# Fitting a Minibinder to Shikimate Kinase

The most distinctive residue of this site was a lysine, set beside a glycine-rich loop. It belonged to our target, shikimate kinase from Lactobacillales, an enzyme that uses this motif to hold the phosphates of ATP. No one measured binding here; every structure and outcome came from a computational prediction.

The target sequence: MPIILTGFMGVGKTTVGRTLAEDLAVPFVDMDTYIEEQEGKSISDIFAEGGESLFRQIELGVLKKLLQNPELENAVISTGGGVVETAECRQLLKDQDQVFYMQDVFETSWRRISRHNPAKAQRPLVKVNTRKDMLAKYNRRIPLYLESATHTLDVQQSNAYQTAKTIQRYL

The starting binder, 73 residues long: SLEREYYYQISEYQRLYREAVREGASQEEIDALSAMINYLLDLLYGVNPNIPAFIDHLGDFFERAEEVARRLQ

Computed backbone of the complex, before any changes:
Amino acid sequence: MPIILTGFMGVGKTTVGRTLAEDLAVPFVDMDTYIEEQEGKSISDIFAEGGESLFRQIELGVLKKLLQNPELENAVISTGGGVVETAECRQLLKDQDQVFYMQDVFETSWRRISRHNPAKAQRPLVKVNTRKDMLAKYNRRIPLYLESATHTLDVQQSNAYQTAKTIQRYL
Amino acid sequence: SLEREYYYQISEYQRLYREAVREGASQEEIDALSAMINYLLDLLYGVNPNIPAFIDHLGDFFERAEEVARRLQ
């Protein structure tokens, strides 16, 4: 069975996942990268063409494909932050033995999106409303991540190496 | 629509951003590209405030790019 990482955007899923896959000498798959490769277009283009509904449909199809691929039986798979929004994706995850929810505080994710502004001072207009919407989504998703996970890891005080070692203890 | 055009522009700047990171561009150039992506995100939010799902993927994109930069060091 693959090792699957879930969690809100920006919590380190890709960094932990790649580190873990290297430690275990197994393949690493990032779902968003895989989606773009399979579709021959960026996720931004997918949103341009059909919005979230189209993206979630493609995401579900990709999750099924990855879980059925015998070459990925021992892979580490990092998922997008919104994979748990789709009920069928949650059921697929619940059927797995090794789903790790990487739980961190909202501020970790907010700093990831907001710090790529070159000015130290954040312009508050759009960012204030975006923060409020993201916080509401963060809170709403917690039970969805918990329901879909085999293990929940508090990663707030851990680097990627420490988190990868913690995951290995459950294997 | 204007929303679609902003998504397409973000897509192009994401491609340029990934390319700049892979090629070892200066931090100034990388920062300028990320600033442009964030500017376009602000414009997109202005025409459609219901985009937190897209912001998820943008946040994960930046994490992936940071991870690539660390590995090239």
């Amino acid at each position: 069975m693959p090792i699957i990482l879930t969690g809100f955007m920006g919590v380190g899923k890709t960094t932990v996942g790649r580190t873990l896959a290297e430690d275990l000498a197994v393949p690493f798959v990032d779902m968003d990268t895989y989606i773009e490769e399979q579709e021959g277009k960026s996720i931004s283009d997918i949103f341009a063409e059909g919005g979230e509904s189209l993206f979630r449909q493609i995401e579900l199809g990709v999750l099924k494909k990855l879980l059925q691929n015998p070459e990925l039986e021992n892979a580490v798979i990092s998922t997008g932050g919104g994979v748990v929004e789709t009920a069928e994706c949650r059921q697929l995850l619940k059927d797995q033995d090794q789903v790790f929810y990487m739980q961190d505080v909202f501020e970790t994710s907010w700093r990831r999106i907001s710090r790529h502004n070159p000015a130290k001072a954040q312009r508050p207009l759009v960012k204030v409303n975006t923060r409020k919407d993201m916080l509401a989504k963060y809170n709403r998703r917690i039970p969805l991540y918990l329901e879909s996970a085999t293990h929940t890891l508090d990663v707030q005080q851990s680097n990627a190496y420490q988190t990868a070692k913690t995951i290995q203890r459950y294997l | 629509s204007l929303e679609r055009e902003y998504y397409y522009q973000i897509s192009e700047y994401q491609r340029l951003y990934r390319e700049a990171v892979r090629e070892g561009a200066s931090q100034e150039e990388i920062d300028a590209l990320s600033a442009m992506i964030n500017y376009l995100l602000d414009l997109l939010y202005g025409v459609n405030p219901n985009i937190p799902a897209f912001i998820d993927h943008l946040g994960d994109f930046f994490e992936r790019a940071e991870e690539v930069a660390r590995r090239l060091q």

The binder's third helix lay across the site, pairing its Asp60 with that lysine, target Lys13, while the first and second helices met the surrounding surface. A script chose the mutations, all in the binder, and each candidate was built from the running best and compared with it.

## 1. D56E

We began on the third helix with D56E, where binder Asp56 formed salt bridges with target Lys137 and Arg141. Predicted affinity improved, and this candidate became the running best.

Glu56 kept the bridge to target Arg141, gave up Lys137 and settled against Met9. Next door, binder His57 lost its contacts with target Asp32, Phe47 and Phe55. The extra methylene probably let the side chain touch a nonpolar neighbour while still delivering its charge to the arginine.

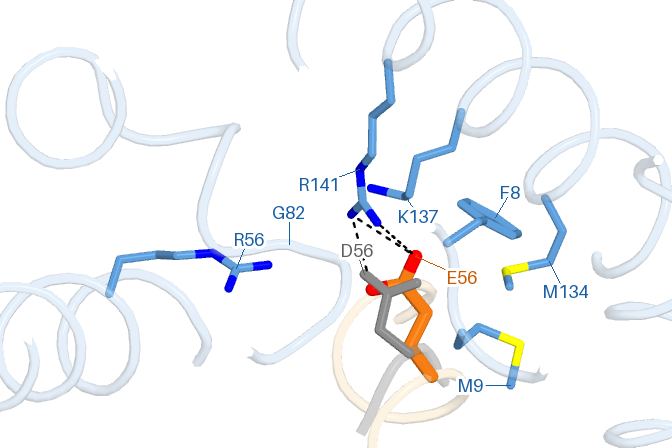
D56E, with the old side chain in gray, the new one in orange, and target residues including Met9, Lys137 and Arg141 in blue. Here and below, any dashes link polar atoms that lie close in one sampled model; only those that persist from model to model count as bonds in the text.

## 2. Y8K and E56R

Next came Y8K and E56R. Binder Tyr8, on the first helix, rested against target Asp45 and Ala48, while binder Glu56 held target Met9 and Arg141. Once these mutations were introduced, the predicted interaction weakened sharply, and the running best stood.

The binder could not be placed reliably, so there were no new contacts to read. A positive charge facing target Arg141 was a plausible culprit, but the loss of the tyrosine could also have mattered.

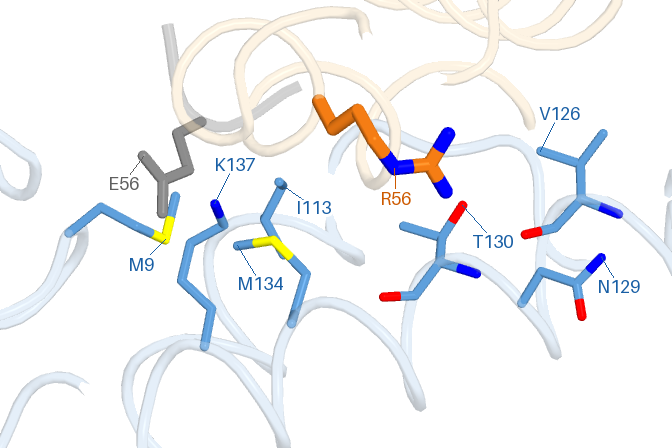
E56R laid onto the earlier design's pose, with target Met9, Met134 and Lys137.

## 3. F54E and E67G

This candidate combined F54E and E67G on the third helix. Binder Phe54 lay against target Ser44 and Phe47, and binder Glu67 made a hydrogen bond to target Thr15 and a salt bridge to Arg18. Modelled binding with the pair worsened greatly, and neither was kept.

No trustworthy arrangement emerged. One mutation put a charge where aromatic rings had met, and the other removed an acid in favour of glycine, which tends to loosen helices. Either might have been enough.

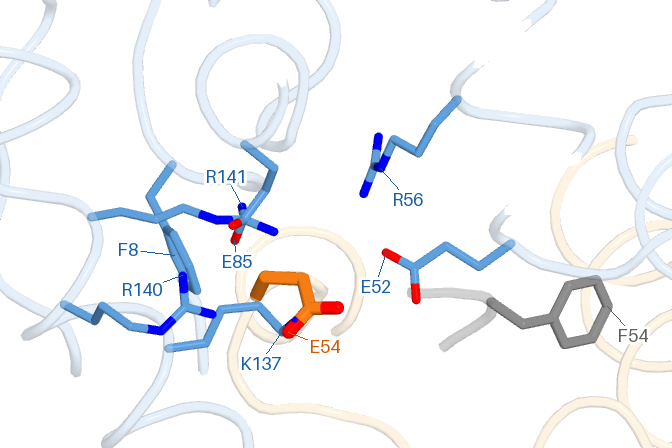
F54E laid onto the earlier design's pose, with target Glu52, Arg56 and Arg141.

## 4. E56K and E67D

E56K changed the binder glutamate paired with target Arg141, and E67D shortened the one serving target Thr15 and Arg18. The thing to know about this pair was that it severely weakened the predicted interaction. The running best stayed in place.

The binder's position was again uncertain. Both candidates with a base at binder position 56 had now fared badly, which suggested a preference for acid there, although neither had tested the reversal alone.

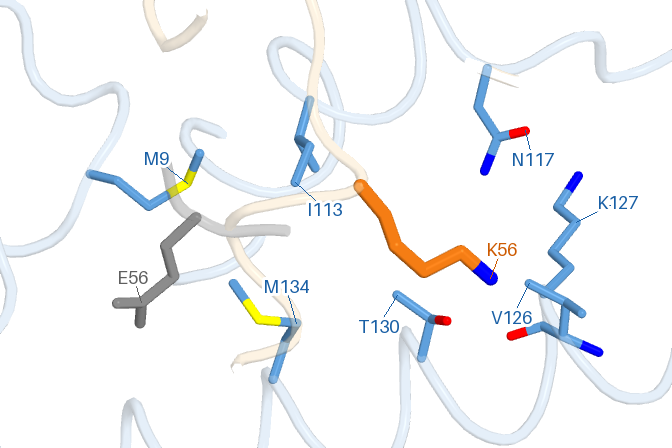
E56K laid onto the earlier design's pose, with target Met9, Ile113 and Met134.

## 5. R4E and Y7L

R4E and Y7L took us to the first helix, where binder Arg4 touched target Ala48 and binder Tyr7 covered target Phe47 and Ala48. Predicted affinity was heavily compromised, and the candidate was dropped.

Glu4 only grazed target Ala48, while Leu7 kept the tyrosine's partners. Some contacts even appeared elsewhere, including a hydrogen bond from binder His57 to target Asp32. The contacts did not explain so large a loss.

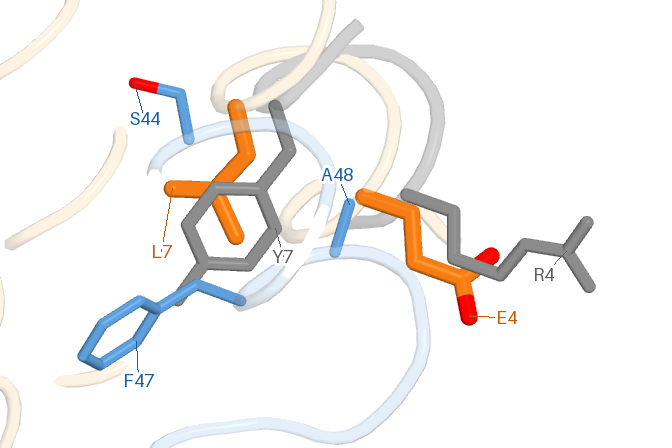
Y7L and R4E beside target Ser44, Phe47 and Ala48.

## 6. H57Y and E67D

Here E67D returned alongside H57Y. Binder His57 leaned on target Ile43, and binder Glu67 still engaged target Thr15 and Arg18. Once both mutations were in, the computed interaction strengthened, and both entered the running best.

Tyr57 stayed against target Ile43 and added a hydrogen bond to Glu36, while binder Asp67 preserved the glutamate's contacts. The tyrosine's longer reach offered a likely explanation, though the credit belonged to the pair. Since Asp67 was acceptable here, suspicion for the fourth candidate fell more heavily on E56K.

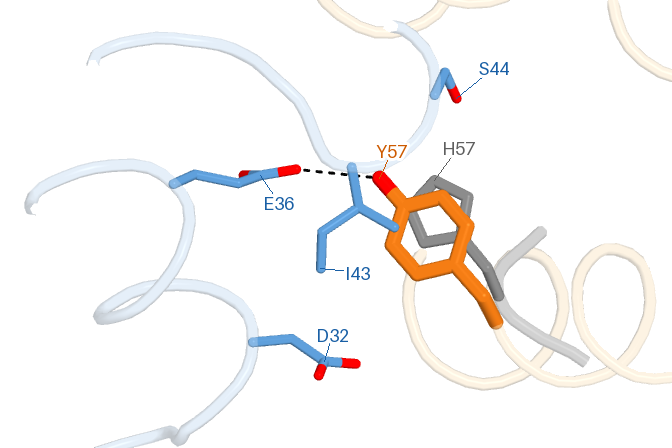
H57Y among target Asp32, Glu36, Ile43 and Ser44.

## 7. F54M

F54M replaced the binder ring that sat against target Ser44 and Phe47. Predicted binding with methionine worsened, so Phe54 remained.

Met54 reached the same partners, while contacts shifted elsewhere: binder Ile55 gained target Ile113 and Met134, and binder Glu63 lost its hydrogen bond to target Gly12. A flexible chain probably seated the helix less precisely than a flat, rigid ring.

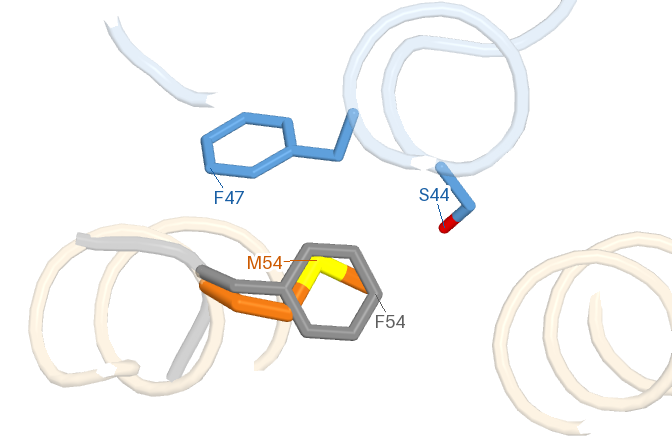
F54M beside target Ser44 and Phe47.

## 8. F54P

F54P changed that same phenylalanine, the neighbour of target Ser44 and Phe47. The point to remember was that it greatly weakened the modelled interaction, leaving the running best unchanged.

Pro54 made no lasting contact with the target, and binder Ile55 slipped off target Thr130. Proline lacks the reach of phenylalanine and constrains the backbone, which may be why it cost more than methionine had.

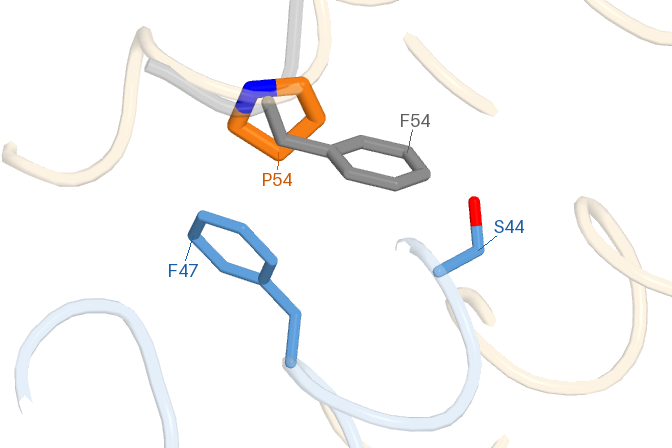
F54P with target Ser44 and Phe47.

## 9. V21I and N38F

V21I altered a first-helix residue with no regular target partner. N38F, on the second helix, replaced an asparagine that hydrogen-bonded to the backbone of target His116 and touched Asn117. Predicted affinity rose, and both mutations were carried forward.

Phe38 nestled against target Ile113, His116 and Asn117, while binder Ile21 stayed out of the interface. Binder Ser34 now bonded to the backbone of target His116, and binder Tyr17 also hydrogen-bonded to that residue. The design may thus have gained nonpolar packing without sacrificing polar contact, although an internal contribution from V21I could not be excluded.

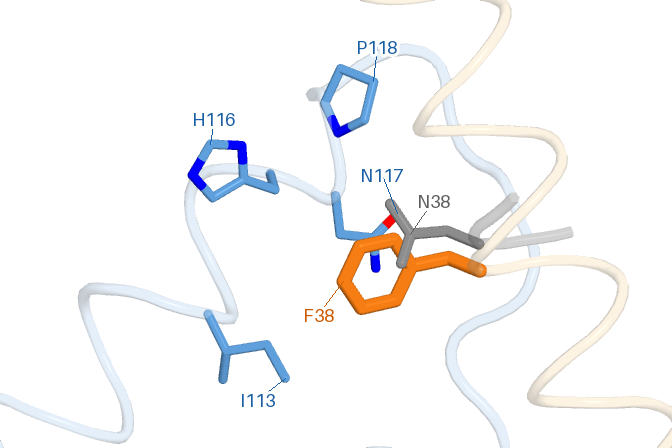
N38F with target Ile113, His116, Asn117 and Pro118.

## 10. Y57L and F62A

Y57L and F62A both replaced rings on the third helix. Binder Tyr57 contacted target Glu36 and Ile43, and binder Phe62 rested on target His116. Once they were introduced, the predicted interaction weakened markedly, and the candidate was set aside.

Leu57 retained target Ile43 but had no hydroxyl to offer Glu36, and binder Ala62 made no consistent contact. The bond from binder Tyr17 to target His116 also vanished. Both smaller side chains plausibly contributed, in unknown shares.

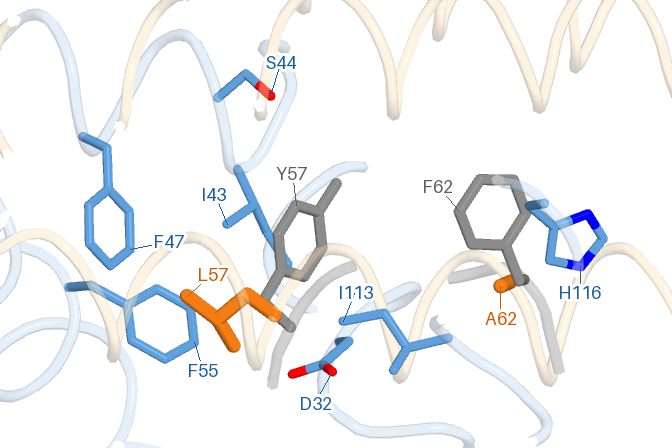
Y57L and F62A with target residues including Ile43, Phe47 and His116.

## 11. E63H

E63H brought us to the phosphate-binding loop, where binder Glu63 accepted hydrogen bonds from the backbone of target Gly12, Lys13 and Thr14. Computed binding with histidine worsened, and the glutamate stayed.

His63 touched target Gly12 and hydrogen-bonded to Thr15 and Arg112, but the backbone bonds were gone. Such a loop points its amide groups toward an anion, so a carboxylate probably imitated phosphate in a way histidine could not.

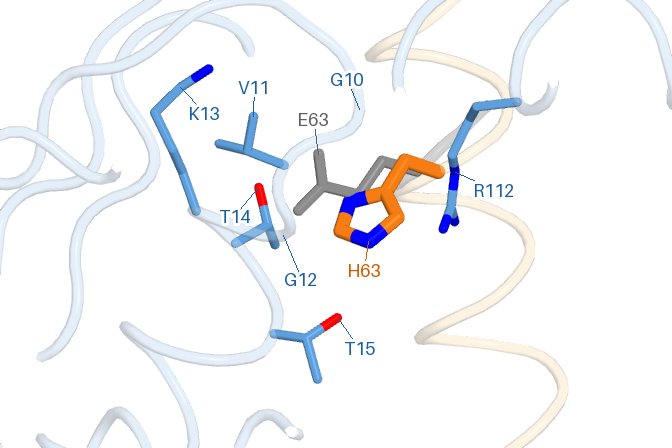
E63H with target residues Gly10 through Thr15 and Arg112.

## 12. D42Q

D42Q fell on the second helix, where binder Asp42 formed a salt bridge with target Arg123 and touched Val126. The thing to know about this mutation was that it drastically weakened the predicted interaction. It was not retained.

The prediction offered no dependable pose. Because the mutation came alone, however, the loss could be assigned to this position. Glutamine is neutral and longer than aspartate, so charge, fit or both may have been responsible.

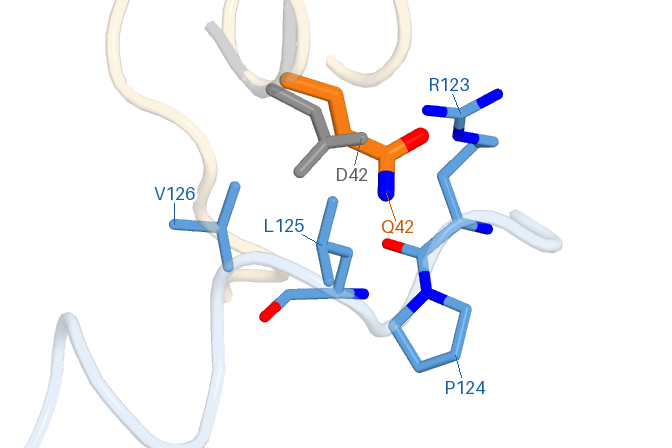
D42Q laid onto the earlier design's pose, with target Arg123 through Val126.

## 13. D42E and F62Y

D42E lengthened the binder acid beside target Arg123 and Val126, and F62Y added a hydroxyl to the ring beside target His116. Expected affinity was badly compromised, and the running best held.

Glu42 kept its predecessor's partners, salt bridge included, but Tyr62 had no stable hold on the target. Binder Tyr8, Ser11 and Tyr17 also lost contacts. The larger side chains may have nudged the binder out of position, though neither could be blamed alone.

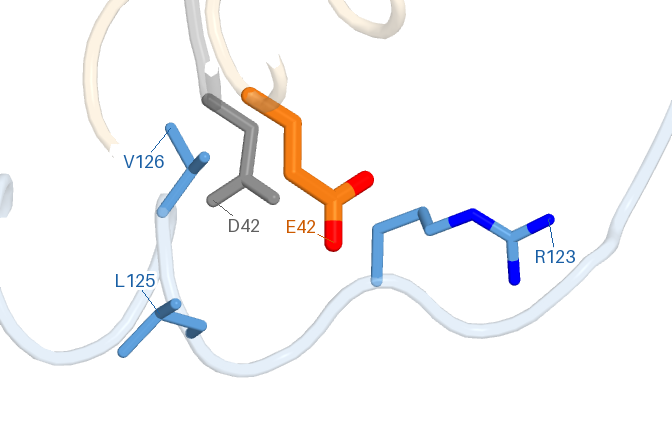
D42E beside target Arg123, Leu125 and Val126.

## 14. F62L and D67E

F62L exchanged the binder ring at target His116 for leucine, while D67E restored glutamate where binder Asp67 touched target Thr14 and paired with Arg18. With both introduced, the modelled interaction became far weaker, and neither went forward.

No convincing placement was found. Glutamate at position 67 had served in earlier running bests, so F62L seemed the likelier cause, in keeping with the other candidates that had replaced Phe62.

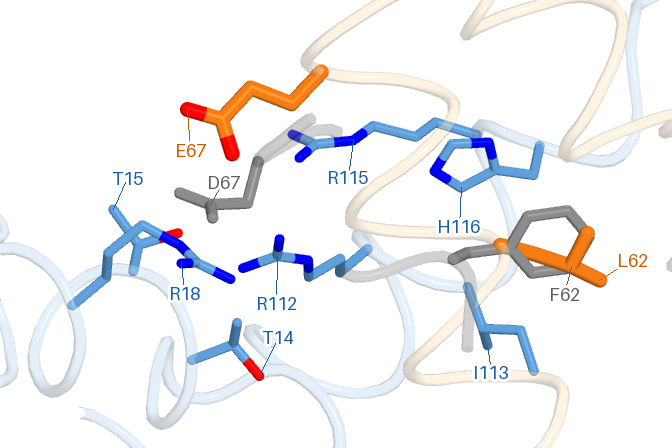
D67E and F62L laid onto the earlier design's pose, with target Thr14, Arg18 and His116.

## 15. Y8F and D42E

Y8F removed the hydroxyl from binder Tyr8, which lay against target Asp45 and Ala48, and D42E again extended the acid at target Arg123 and Val126. Predicted binding with this pair worsened steeply, and the running best was kept.

The binder shifted on the target. Its Phe8 found no steady partner, its Ser11 lost the bond to target Asp45, and its Glu42 now paired with target Arg56 and Arg141. Both candidates containing D42E had fared poorly, hinting that length mattered as well as charge, though each carried another mutation.

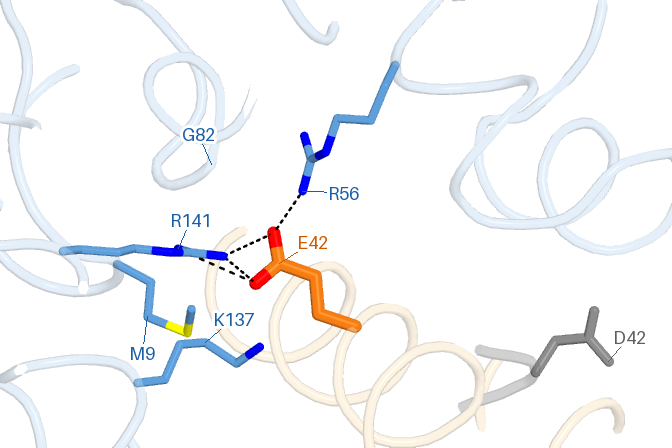
D42E with the old binder laid onto the new pose, showing target Arg56, Lys137 and Arg141.

## The resulting design

The overall best was the ninth candidate, carrying V21I, N38F, D56E, H57Y and E67D. It was predicted to bind far better than the starting design, and its interface was modelled with confidence.

Its sequence: SLEREYYYQISEYQRLYREAIREGASQEEIDALSAMIFYLLDLLYGVNPNIPAFIEYLGDFFERAEDVARRLQ

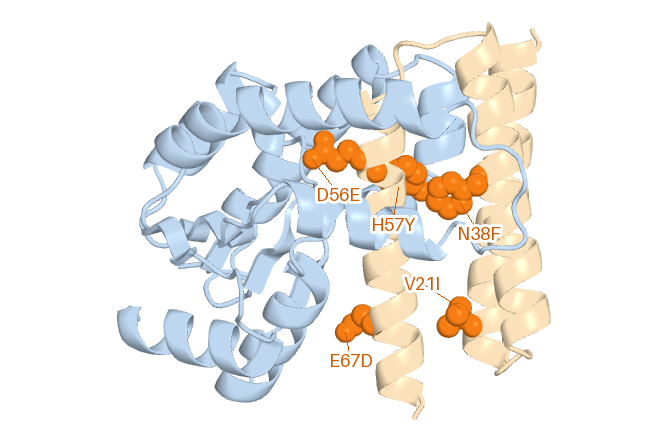
The whole final complex, with the target in pale blue, the binder in pale orange, and side chains that differ from the start as orange spheres.

## What the target wanted

The predictions favoured acids facing the phosphate site and nearby basic residues. Single mutations supported binder Glu63 at the loop backbone, Glu56 at target Met9 and Arg141, and binder Asp42 at target Arg123. Binder Asp60, never varied, paired with target Lys13, and either acid at binder position 67 reached target Arg18.

Around those charges, they favoured aromatic rings on the binder: Phe54 against target Phe47, Tyr57 reaching target Glu36, and Phe38 and Phe62 at target His116. Only Phe54 was tested alone. Paired mutations also argued for keeping binder Arg4, Tyr7 and Tyr8 near target Ala48.

The changes to avoid, as far as the predictions went, were a base at binder position 56, loss of the acid at 42 or 63, and replacement of phenylalanine at 54 or, probably, 62. Even the length of an acid counted: glutamate was favoured at 56, while 42 appeared to want aspartate.